# Side chains at an antibody interface with a DUF2845 protein

The target is a DUF2845 domain-containing protein from Gammaproteobacteria, possibly a single domain of the full protein.

Target sequence: MMKTTLLAALLLLASLAQASSTLRCGSELISLGDSAWEVLRKCGEPVNQSQLGLKLQRDEYGLRYDVGVEEWIYGPRNGMYHILRFEGGRLRDIRSERNL

Its binding site combines a helix with neighbouring strands and loops. The binder is an antibody Fv, made of heavy (VH) and light (VL) variable domains.

Starting design: VH: QVQLVQSGAEVKKPGSSVKVSCKASGYTASQGMISWVRQAPGQGLEYLGIILVLLEIPNYNEKFKGRVTITADKSTSTAYMELSSLRSEDTAVYYCARWSIHKYSGRPDTAVWGQGTMVTVSS VL: DVVMTQSPLSLPVTLGQPASISCRSSQSLNDSDGNYDLYWFQQRPGQSPRRLIYKVSNRASGVPDRFSGSGSGTDFTLKISRVEAEDVGVYYCMQLDPPLLTFGQGTKLEIK

Modelled complex:
Amino acid sequence: MMKTTLLAALLLLASLAQASSTLRCGSELISLGDSAWEVLRKCGEPVNQSQLGLKLQRDEYGLRYDVGVEEWIYGPRNGMYHILRFEGGRLRDIRSERNL
Amino acid sequence: QVQLVQSGAEVKKPGSSVKVSCKASGYTASQGMISWVRQAPGQGLEYLGIILVLLEIPNYNEKFKGRVTITADKSTSTAYMELSSLRSEDTAVYYCARWSIHKYSGRPDTAVWGQGTMVTVSS
Amino acid sequence: DVVMTQSPLSLPVTLGQPASISCRSSQSLNDSDGNYDLYWFQQRPGQSPRRLIYKVSNRASGVPDRFSGSGSGTDFTLKISRVEAEDVGVYYCMQLDPPLLTFGQGTKLEIK
Repeated sequence: MMKTTLLAALLLLASLAQASSTLRCGSELISLGDSAWEVLRKCGEPVNQSQLGLKLQRDEYGLRYDVGVEEWIYGPRNGMYHILRFEGGRLRDIRSERNL
Repeated sequence: QVQLVQSGAEVKKPGSSVKVSCKASGYTASQGMISWVRQAPGQGLEYLGIILVLLEIPNYNEKFKGRVTITADKSTSTAYMELSSLRSEDTAVYYCARWSIHKYSGRPDTAVWGQGTMVTVSS
Repeated sequence: DVVMTQSPLSLPVTLGQPASISCRSSQSLNDSDGNYDLYWFQQRPGQSPRRLIYKVSNRASGVPDRFSGSGSGTDFTLKISRVEAEDVGVYYCMQLDPPLLTFGQGTKLEIK
């Protein structure tokens, strides 16, 4: 009973998407905060690009403005897809999934 | 597969502005990068700037920063280049070119050029 | 800034003979994977440029196999094994390192 429950929990954890602060594209690394230009230069064109909407931001004076939120998908590589989220042209999230 | 069609020739006076359009059509028309390049009569190719189409993020050749504005309308797959404070030395054919770069996919990189737009600046 | 320098700038060639065009960059174009973002374009008289070679040595679709590219580091070469009349035009090397894009001066190939 205990062993079966622990194994099921481990299998569920293996199916979860993983977030990271970097992604390797060949020998190159991209990191959170990188520009879309740098990601494009290091990783090339994604297999899919989608707009997810707008996000409200504030400048250093407290004024509000909108930035675009976009998702780039790379892969599959070694059975994994890599999903990158950009806010205002800056990489804000990297997650990896086996299935989309 | 992708084709680029530019707006027609223009004759302009010094000090005015010109806005050239570049409409992409075909498969993946809304993706990649669009650059603007000019060629004065008898001269080589000169880079003006580039835009990452889907994110609508431009970058400019520093020589033209302040005079050139590059935009895109992703709903119509059209890029625009506007050059202000025109001078006679801005007389040139203006080209758009679309670039797609691939890594790790085995797909070839692509480059497609528009037909060019003659801009004549005369006093 | 990267500077791309072509030589020769003018290249008269006898029909059927080989031609060679050099492109030198002021900085190494090597990425960490050993790839180079070096391209060659052909511009026939009165036409828009067209792609010829991408990433140093890869022929674009529809480009005859008499065209070949080679090089590494800062030195790159476009070769035409046997020049044909349709090869008349100006040849440009270019680096695409997004968002940067830099052309060589061009090499005018003519049949003498």

Numbering is sequential along each chain and follows no antibody scheme. Binder residues carry a VH or VL label, and all others belong to the target.

At the start, the target helix presents Trp37 to both chains and Arg41 to VL Asp97. CDR-H2 lies against strand residues including Gln49 and Trp72, CDR-H3 reaches from Glu45 to Cys25, and CDR-L1 meets Ser27 and Glu28.

All structures and binding changes here are computed, not measured. Each step tests one edit against the baseline, the best design so far.

## CDR-L3 and CDR-H3

Step 1 is VL P99F, which replaces a CDR-L3 proline resting against target Trp37. For this variant, the predicted strength of binding shrinks, and the edit is dropped. The complex cannot be modelled reliably, so the new contacts are unknown. Proline is compact and restricts the backbone, and phenylalanine may upset either the fit or the shape of the loop.

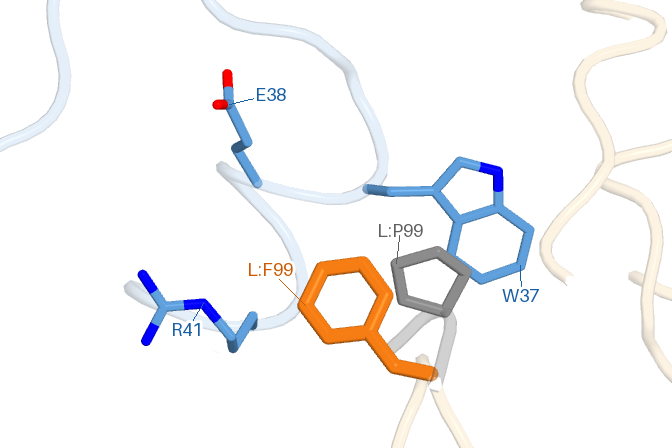
VL P99F with target Trp37, Glu38 and Arg41, showing the old side chain in gray, the new one in orange and target residues in blue. Throughout, dashed lines are the polar contacts of just the one model drawn; the text counts only contacts that most of the models share.

Step 2, VH Y104E, alters a CDR-H3 tyrosine that lies against target Cys25, Gly26 and Arg77 and hydrogen-bonds to the backbone of the first two. Introduced into the binder, it compromises predicted affinity, so tyrosine stays. Again, no trustworthy pose emerges. Glutamate probably cannot replace the ring's broad packing surface, even with a positive arginine nearby.

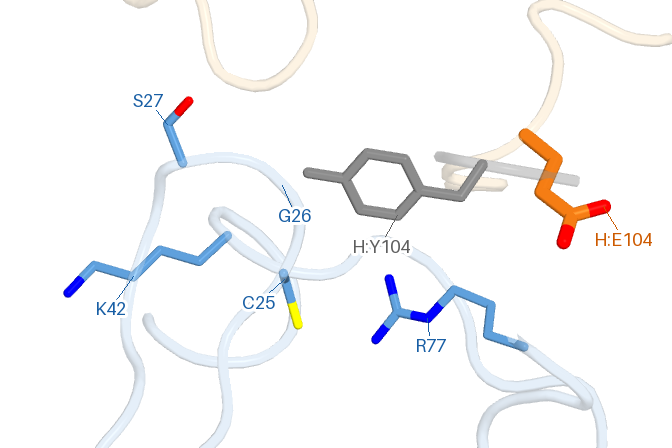
VH Y104E, laid onto the earlier design's pose, with target Cys25, Gly26 and Arg77.

## CDR-H2 between helix and strands

Step 3 is VH L55M, at a leucine touching target Glu70 and Trp72. Note on this edit: predicted binding goes up sharply, and the variant becomes the baseline. Methionine keeps both partners and adds Ala36 and Phe86, while VH Leu52 gives up Ala36. The longer, unbranched side chain seems to reach further into the hydrophobic patch between helix and strands.

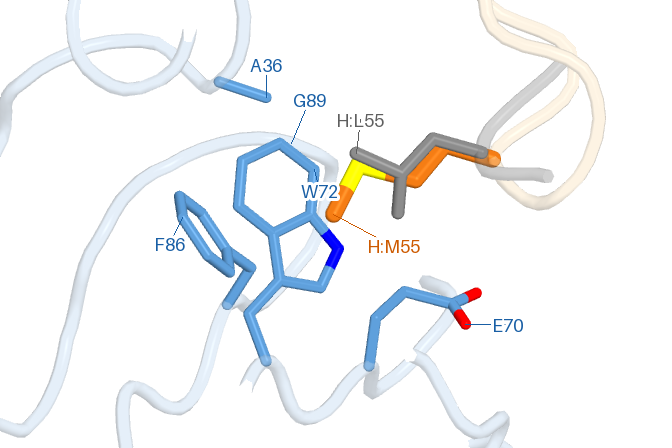
VH L55M with target Ala36, Glu70, Trp72 and Phe86.

Step 4, VH L52W, enlarges a leucine that now contacts target Trp37, Leu40 and Trp72. For this variant, the computed strength of binding shrinks, and leucine is retained. Tryptophan still meets Trp37 and Trp72 but loses Leu40, and the pose shifts. Although some contacts form elsewhere, VH Met55 leaves Trp72 and VH Leu54 leaves Gln49. The indole is probably too bulky to fit without displacing its neighbours.

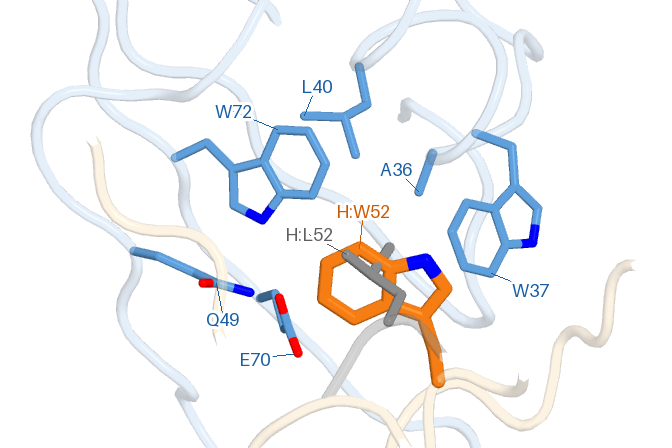
VH L52W with target Trp37, Leu40 and Trp72.

## Along the target helix

Step 5 is VL D37R, at a CDR-L1 aspartate with no lasting target contact. Introduced into the binder, it gives an improved predicted affinity and joins the baseline. Arginine hydrogen-bonds to the backbone of target Arg41, while VH Lys103 trades its own bond there for one to the Cys25 backbone. Carbonyls near the end of a helix often have room for another hydrogen bond, which likely suits a long, positive donor better than a short acid.

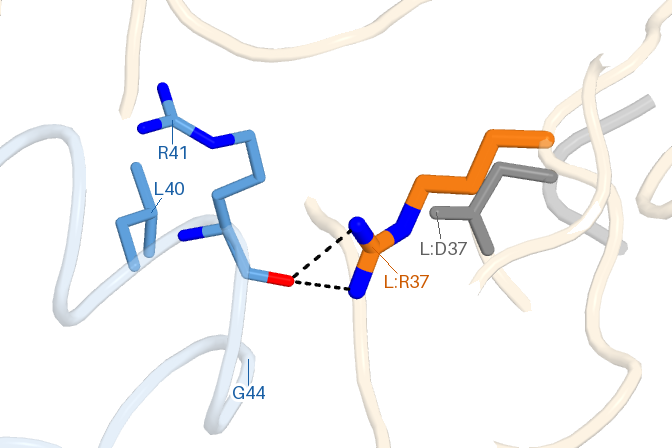
VL D37R with target Leu40, Arg41 and Gly44.

Step 6, VH K103V, removes that lysine, which bonds to the backbones of target Cys25 and Lys42 and leans on Cys43. Note on this edit: modelled binding goes down, so the baseline stands. Valine keeps the Cys43 contact but neither hydrogen bond, and VH Tyr104 rearranges its contacts. The likely cost is the loss of reach and of the charged tip.

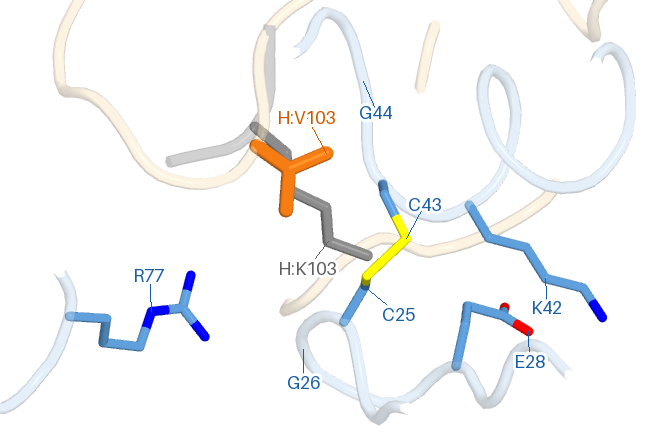
VH K103V with target Cys25, Lys42 and Cys43.

Step 7, VL P99Y, returns to the proline against target Trp37. For this variant, the predicted strength of binding shrinks greatly, and it is set aside. Tyrosine still touches Trp37, but more distant contacts change, including loss of the bond from VH Lys103 to Cys25. Accommodating a large ring here may disturb how the whole Fv sits.

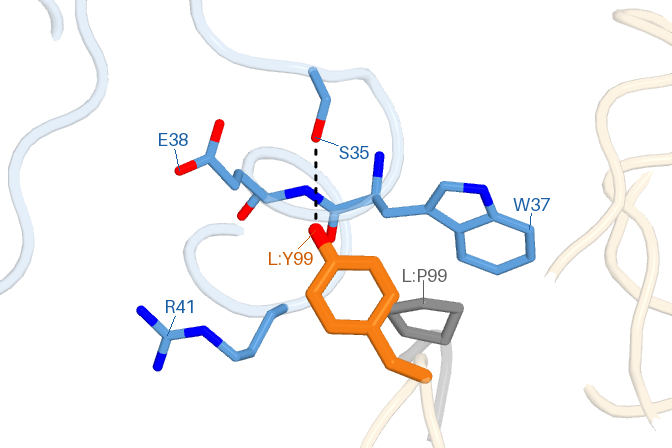
VL P99Y with target Ser35, Trp37, Glu38 and Arg41.

## The VL loops

Step 8 is VL S32L, at a serine that hydrogen-bonds to target Glu28 through both backbone and side chain. Introduced into the binder, it leaves expected affinity about the same and is not adopted. Leucine keeps the backbone bond and settles against Ser27 and Glu28. That packing may offset the lost hydroxyl bond.

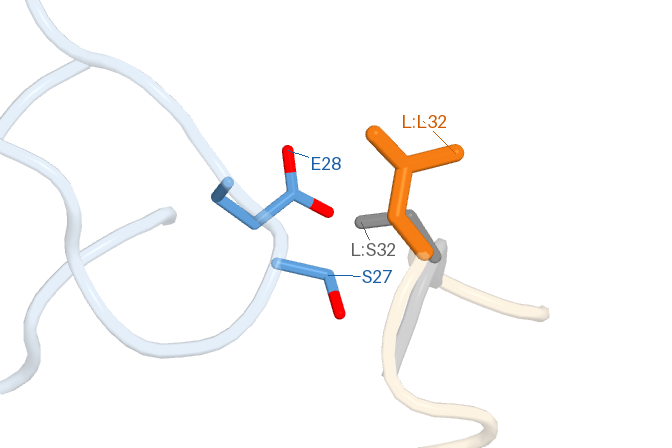
VL S32L with target Ser27 and Glu28.

Step 9, VL P99I, tries an aliphatic replacement for the proline on target Trp37. Note on this edit: predicted binding goes down steeply, and proline remains. Isoleucine also contacts Trp37, while VL Ser32 loses its backbone bond to Glu28 and VH Gln31 leaves Gln49. Since phenylalanine, tyrosine and isoleucine all fare worse, hydrophobicity alone appears insufficient. Proline's small size or backbone constraint probably matters.

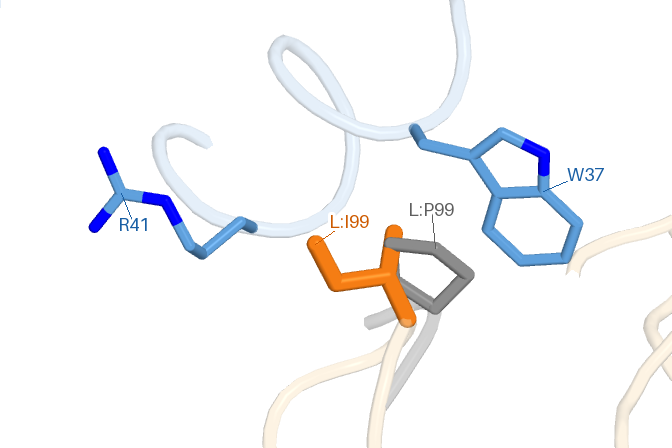
VL P99I with target Trp37 and Arg41.

## Across the VH loops

Step 10 is VH L54I. The leucine lies along target Gln49, Ser50 and Gln51, with its backbone bonded to Gln51. For this variant, the modelled strength of binding persists, and the baseline is unchanged. Isoleucine retains only Gln49 and Ser50, suggesting that this position's contact with Gln51 contributes little.

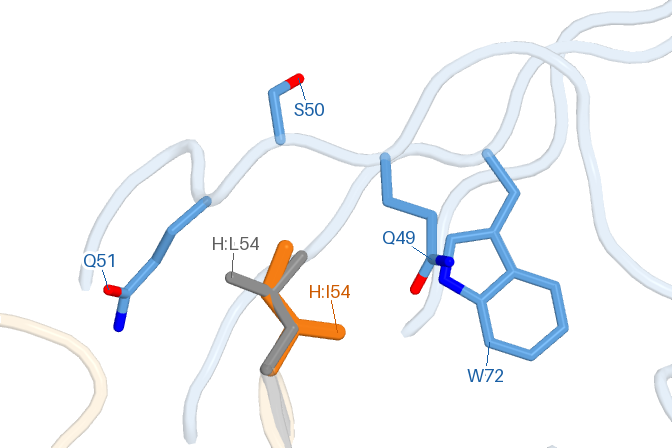
VH L54I with target Gln49, Ser50 and Gln51.

Step 11, VH K103T, puts a small polar residue in place of the lysine that touches target Cys43 and bridges the Cys25 and Lys42 backbones. Introduced into the binder, it compromises computed affinity and is discarded. Threonine keeps Cys43 and bonds to the Gly44 backbone instead. Like valine, it is short and uncharged, and a hydroxyl apparently cannot make up for that.

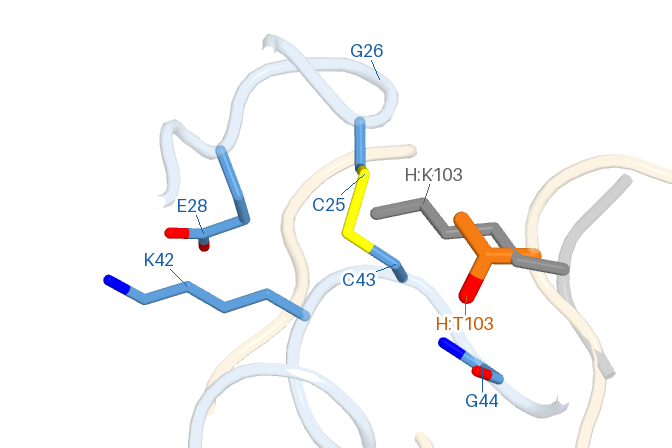
VH K103T with target Cys25, Lys42, Cys43 and Gly44.

Step 12 is VH M33T, at a CDR-H1 methionine packed against target Trp37 and Leu40. Note on this edit: predicted binding goes up, and threonine enters the baseline. It only grazes those residues, so its own contacts do not explain the gain. Elsewhere, VH Gln31 bonds to Asn48, VH Tyr104 reaches Tyr74 and VL Pro98 meets Leu40, although some CDR-H3 contacts disappear. A smaller side chain may let the surrounding loops settle more favorably.

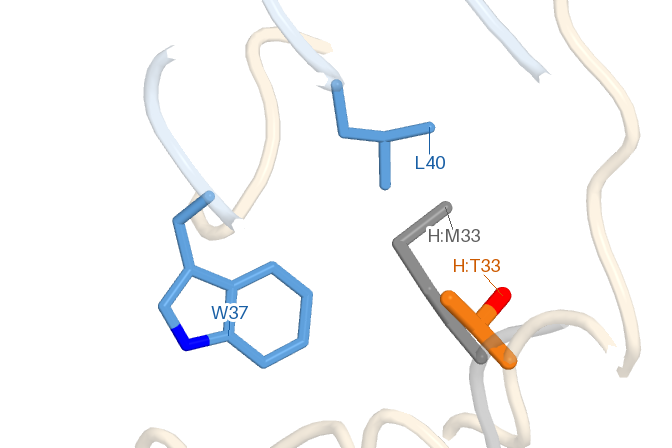
VH M33T with target Trp37 and Leu40.

## Along CDR-H3

Step 13, VH Y104W, replaces a tyrosine now nestled among target Cys25, Tyr74, Arg77 and His82, with a hydrogen bond to His82. For this variant, the expected strength of binding persists, and tyrosine is kept. Tryptophan holds the same neighbours and adds Gly75, but lacks the bond. Taken with the glutamate result, this suggests that aromatic packing is the main requirement.

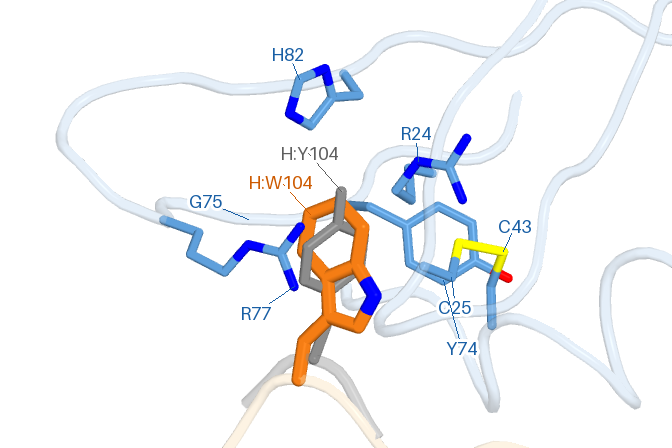
VH Y104W with target Cys25, Tyr74, Gly75, Arg77 and His82.

Step 14 is VH S100N, at a serine hydrogen-bonded to target Glu45. Introduced into the binder, it conserves predicted affinity and is not carried forward. Asparagine rests against Glu45 without the bond. Either that bond is worth little or the new packing compensates.

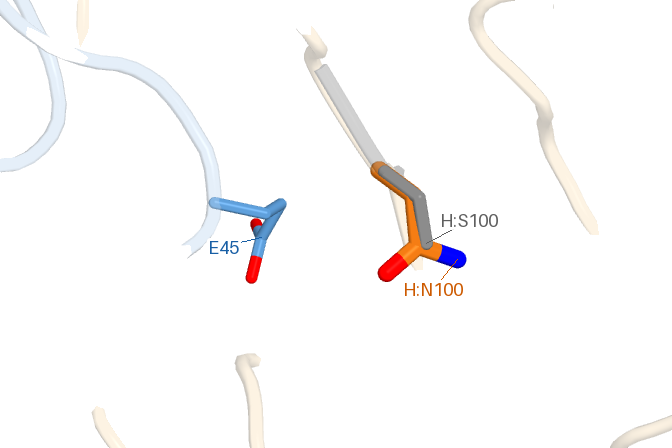
VH S100N with target Glu45.

Step 15 is VH K103R. In this baseline, the lysine bonds to the target Lys42 backbone and touches Cys43. Note on this edit: computed binding stays put, and so does the baseline. Arginine preserves both interactions and also contacts Cys25. Its tolerance, unlike that of valine or threonine, points to a preference for a long, positive donor.

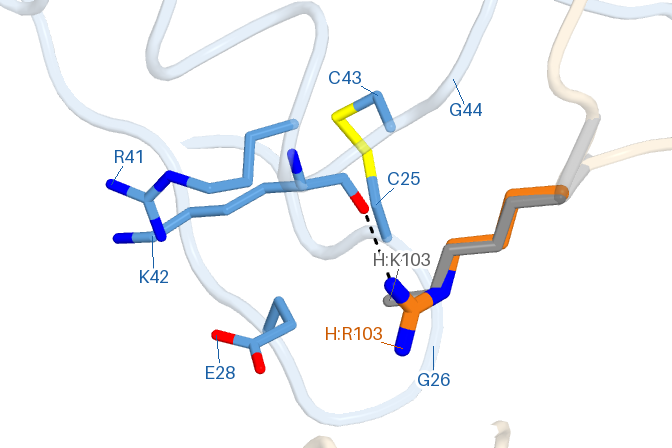
VH K103R with target Cys25, Lys42 and Cys43.

Step 16, VH S105E, adds a charge where serine has no consistent target partner. For this variant, the predicted strength of binding persists, and serine stays. Glutamate finds no stable partner either, though neighbouring VH Tyr104 exchanges its Tyr74 contact for bonds to Arg77 and the Gly26 backbone. The edited side chain probably lies outside the working interface.

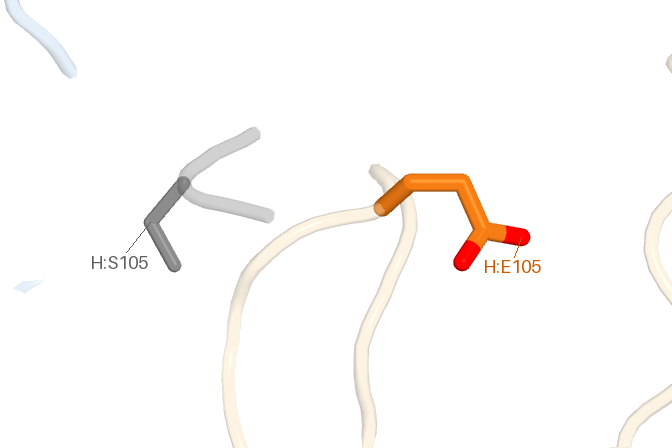
VH S105E, with the old binder laid onto the new pose and no target residue near enough to draw.

## CDR-L1 and CDR-H2 beside the helix

Step 17 is VL R37K, at the arginine bonded to the target Arg41 backbone. Introduced into the binder, it gives a conserved modelled affinity, so arginine remains. Lysine makes the same bond, although VL Pro98 loses its backbone bond to Arg41. Either long, positive side chain appears able to do what aspartate does not.

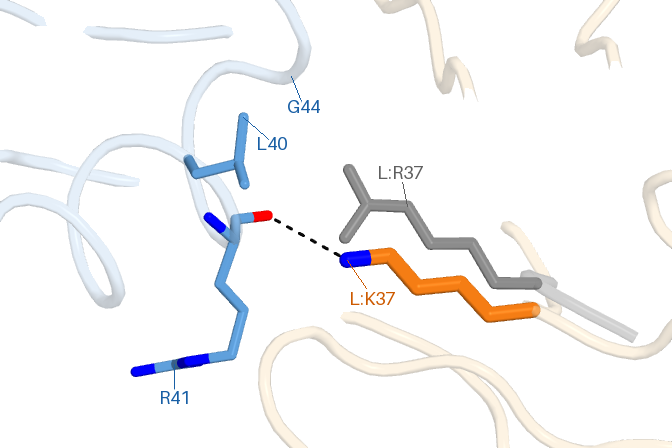
VL R37K with target Leu40, Arg41 and Gly44.

Step 18, VH I57L, changes an isoleucine that only brushes target Trp37, Gly88 and Gly89. Note on this edit: predicted binding stays put, and it is not adopted. Leucine sits more firmly against Trp37, but this seemingly peripheral contact brings no clear benefit.

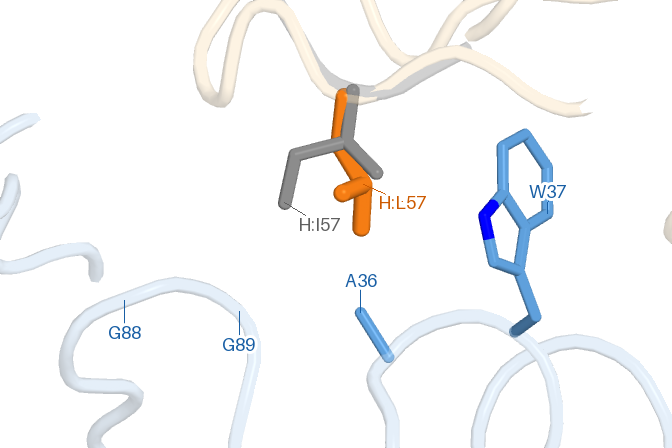
VH I57L with target Trp37, Gly88 and Gly89.

## The whole interface

The best design carries VH L55M, VL D37R and VH M33T, and is predicted to bind far better than the start.

Final design: VH: QVQLVQSGAEVKKPGSSVKVSCKASGYTASQGTISWVRQAPGQGLEYLGIILVLMEIPNYNEKFKGRVTITADKSTSTAYMELSSLRSEDTAVYYCARWSIHKYSGRPDTAVWGQGTMVTVSS VL: DVVMTQSPLSLPVTLGQPASISCRSSQSLNDSDGNYRLYWFQQRPGQSPRRLIYKVSNRASGVPDRFSGSGSGTDFTLKISRVEAEDVGVYYCMQLDPPLLTFGQGTKLEIK

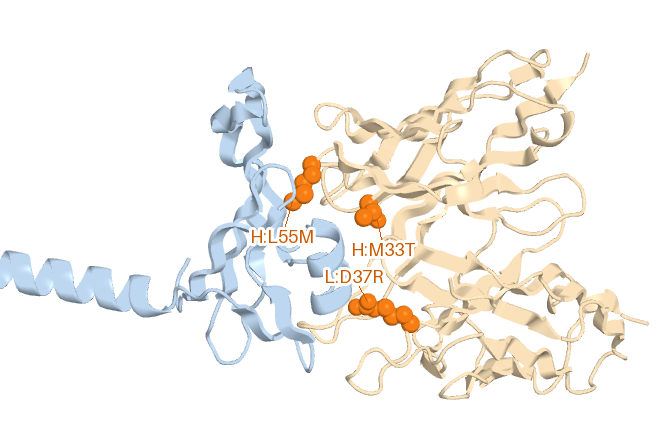
The final complex, with the target in pale blue, the binder in pale orange and side chains that differ from the start as orange spheres.

Around target Trp37, the predictions favor close packing without excess bulk: proline at VL 99, leucine over tryptophan at VH 52, and threonine over methionine at VH 33. The adjoining patch of Ala36, Trp72 and Phe86 rewards flexible hydrophobic reach, with methionine at VH 55 giving the largest predicted gain.

At the end of the helix, the backbone of target Arg41 and Lys42 is best served in the models by arginine or lysine at VL 37 and VH 103. Beside Cys25 and Arg77, they favor tyrosine or tryptophan at VH 104. The salt bridge from VL Asp97 to Arg41 and the backbone bond from VH Ile101 to Glu45 appear in both the starting and final designs, but no edit tests them. The substitutions tried at VL 32 and at VH 54, 57, 100 and 105 make little difference.

The predictions argue against bulky replacements for VL Pro99, a large ring at VH 52, short neutral side chains at VH 103, and acidic ones at VH 104 or VL 37.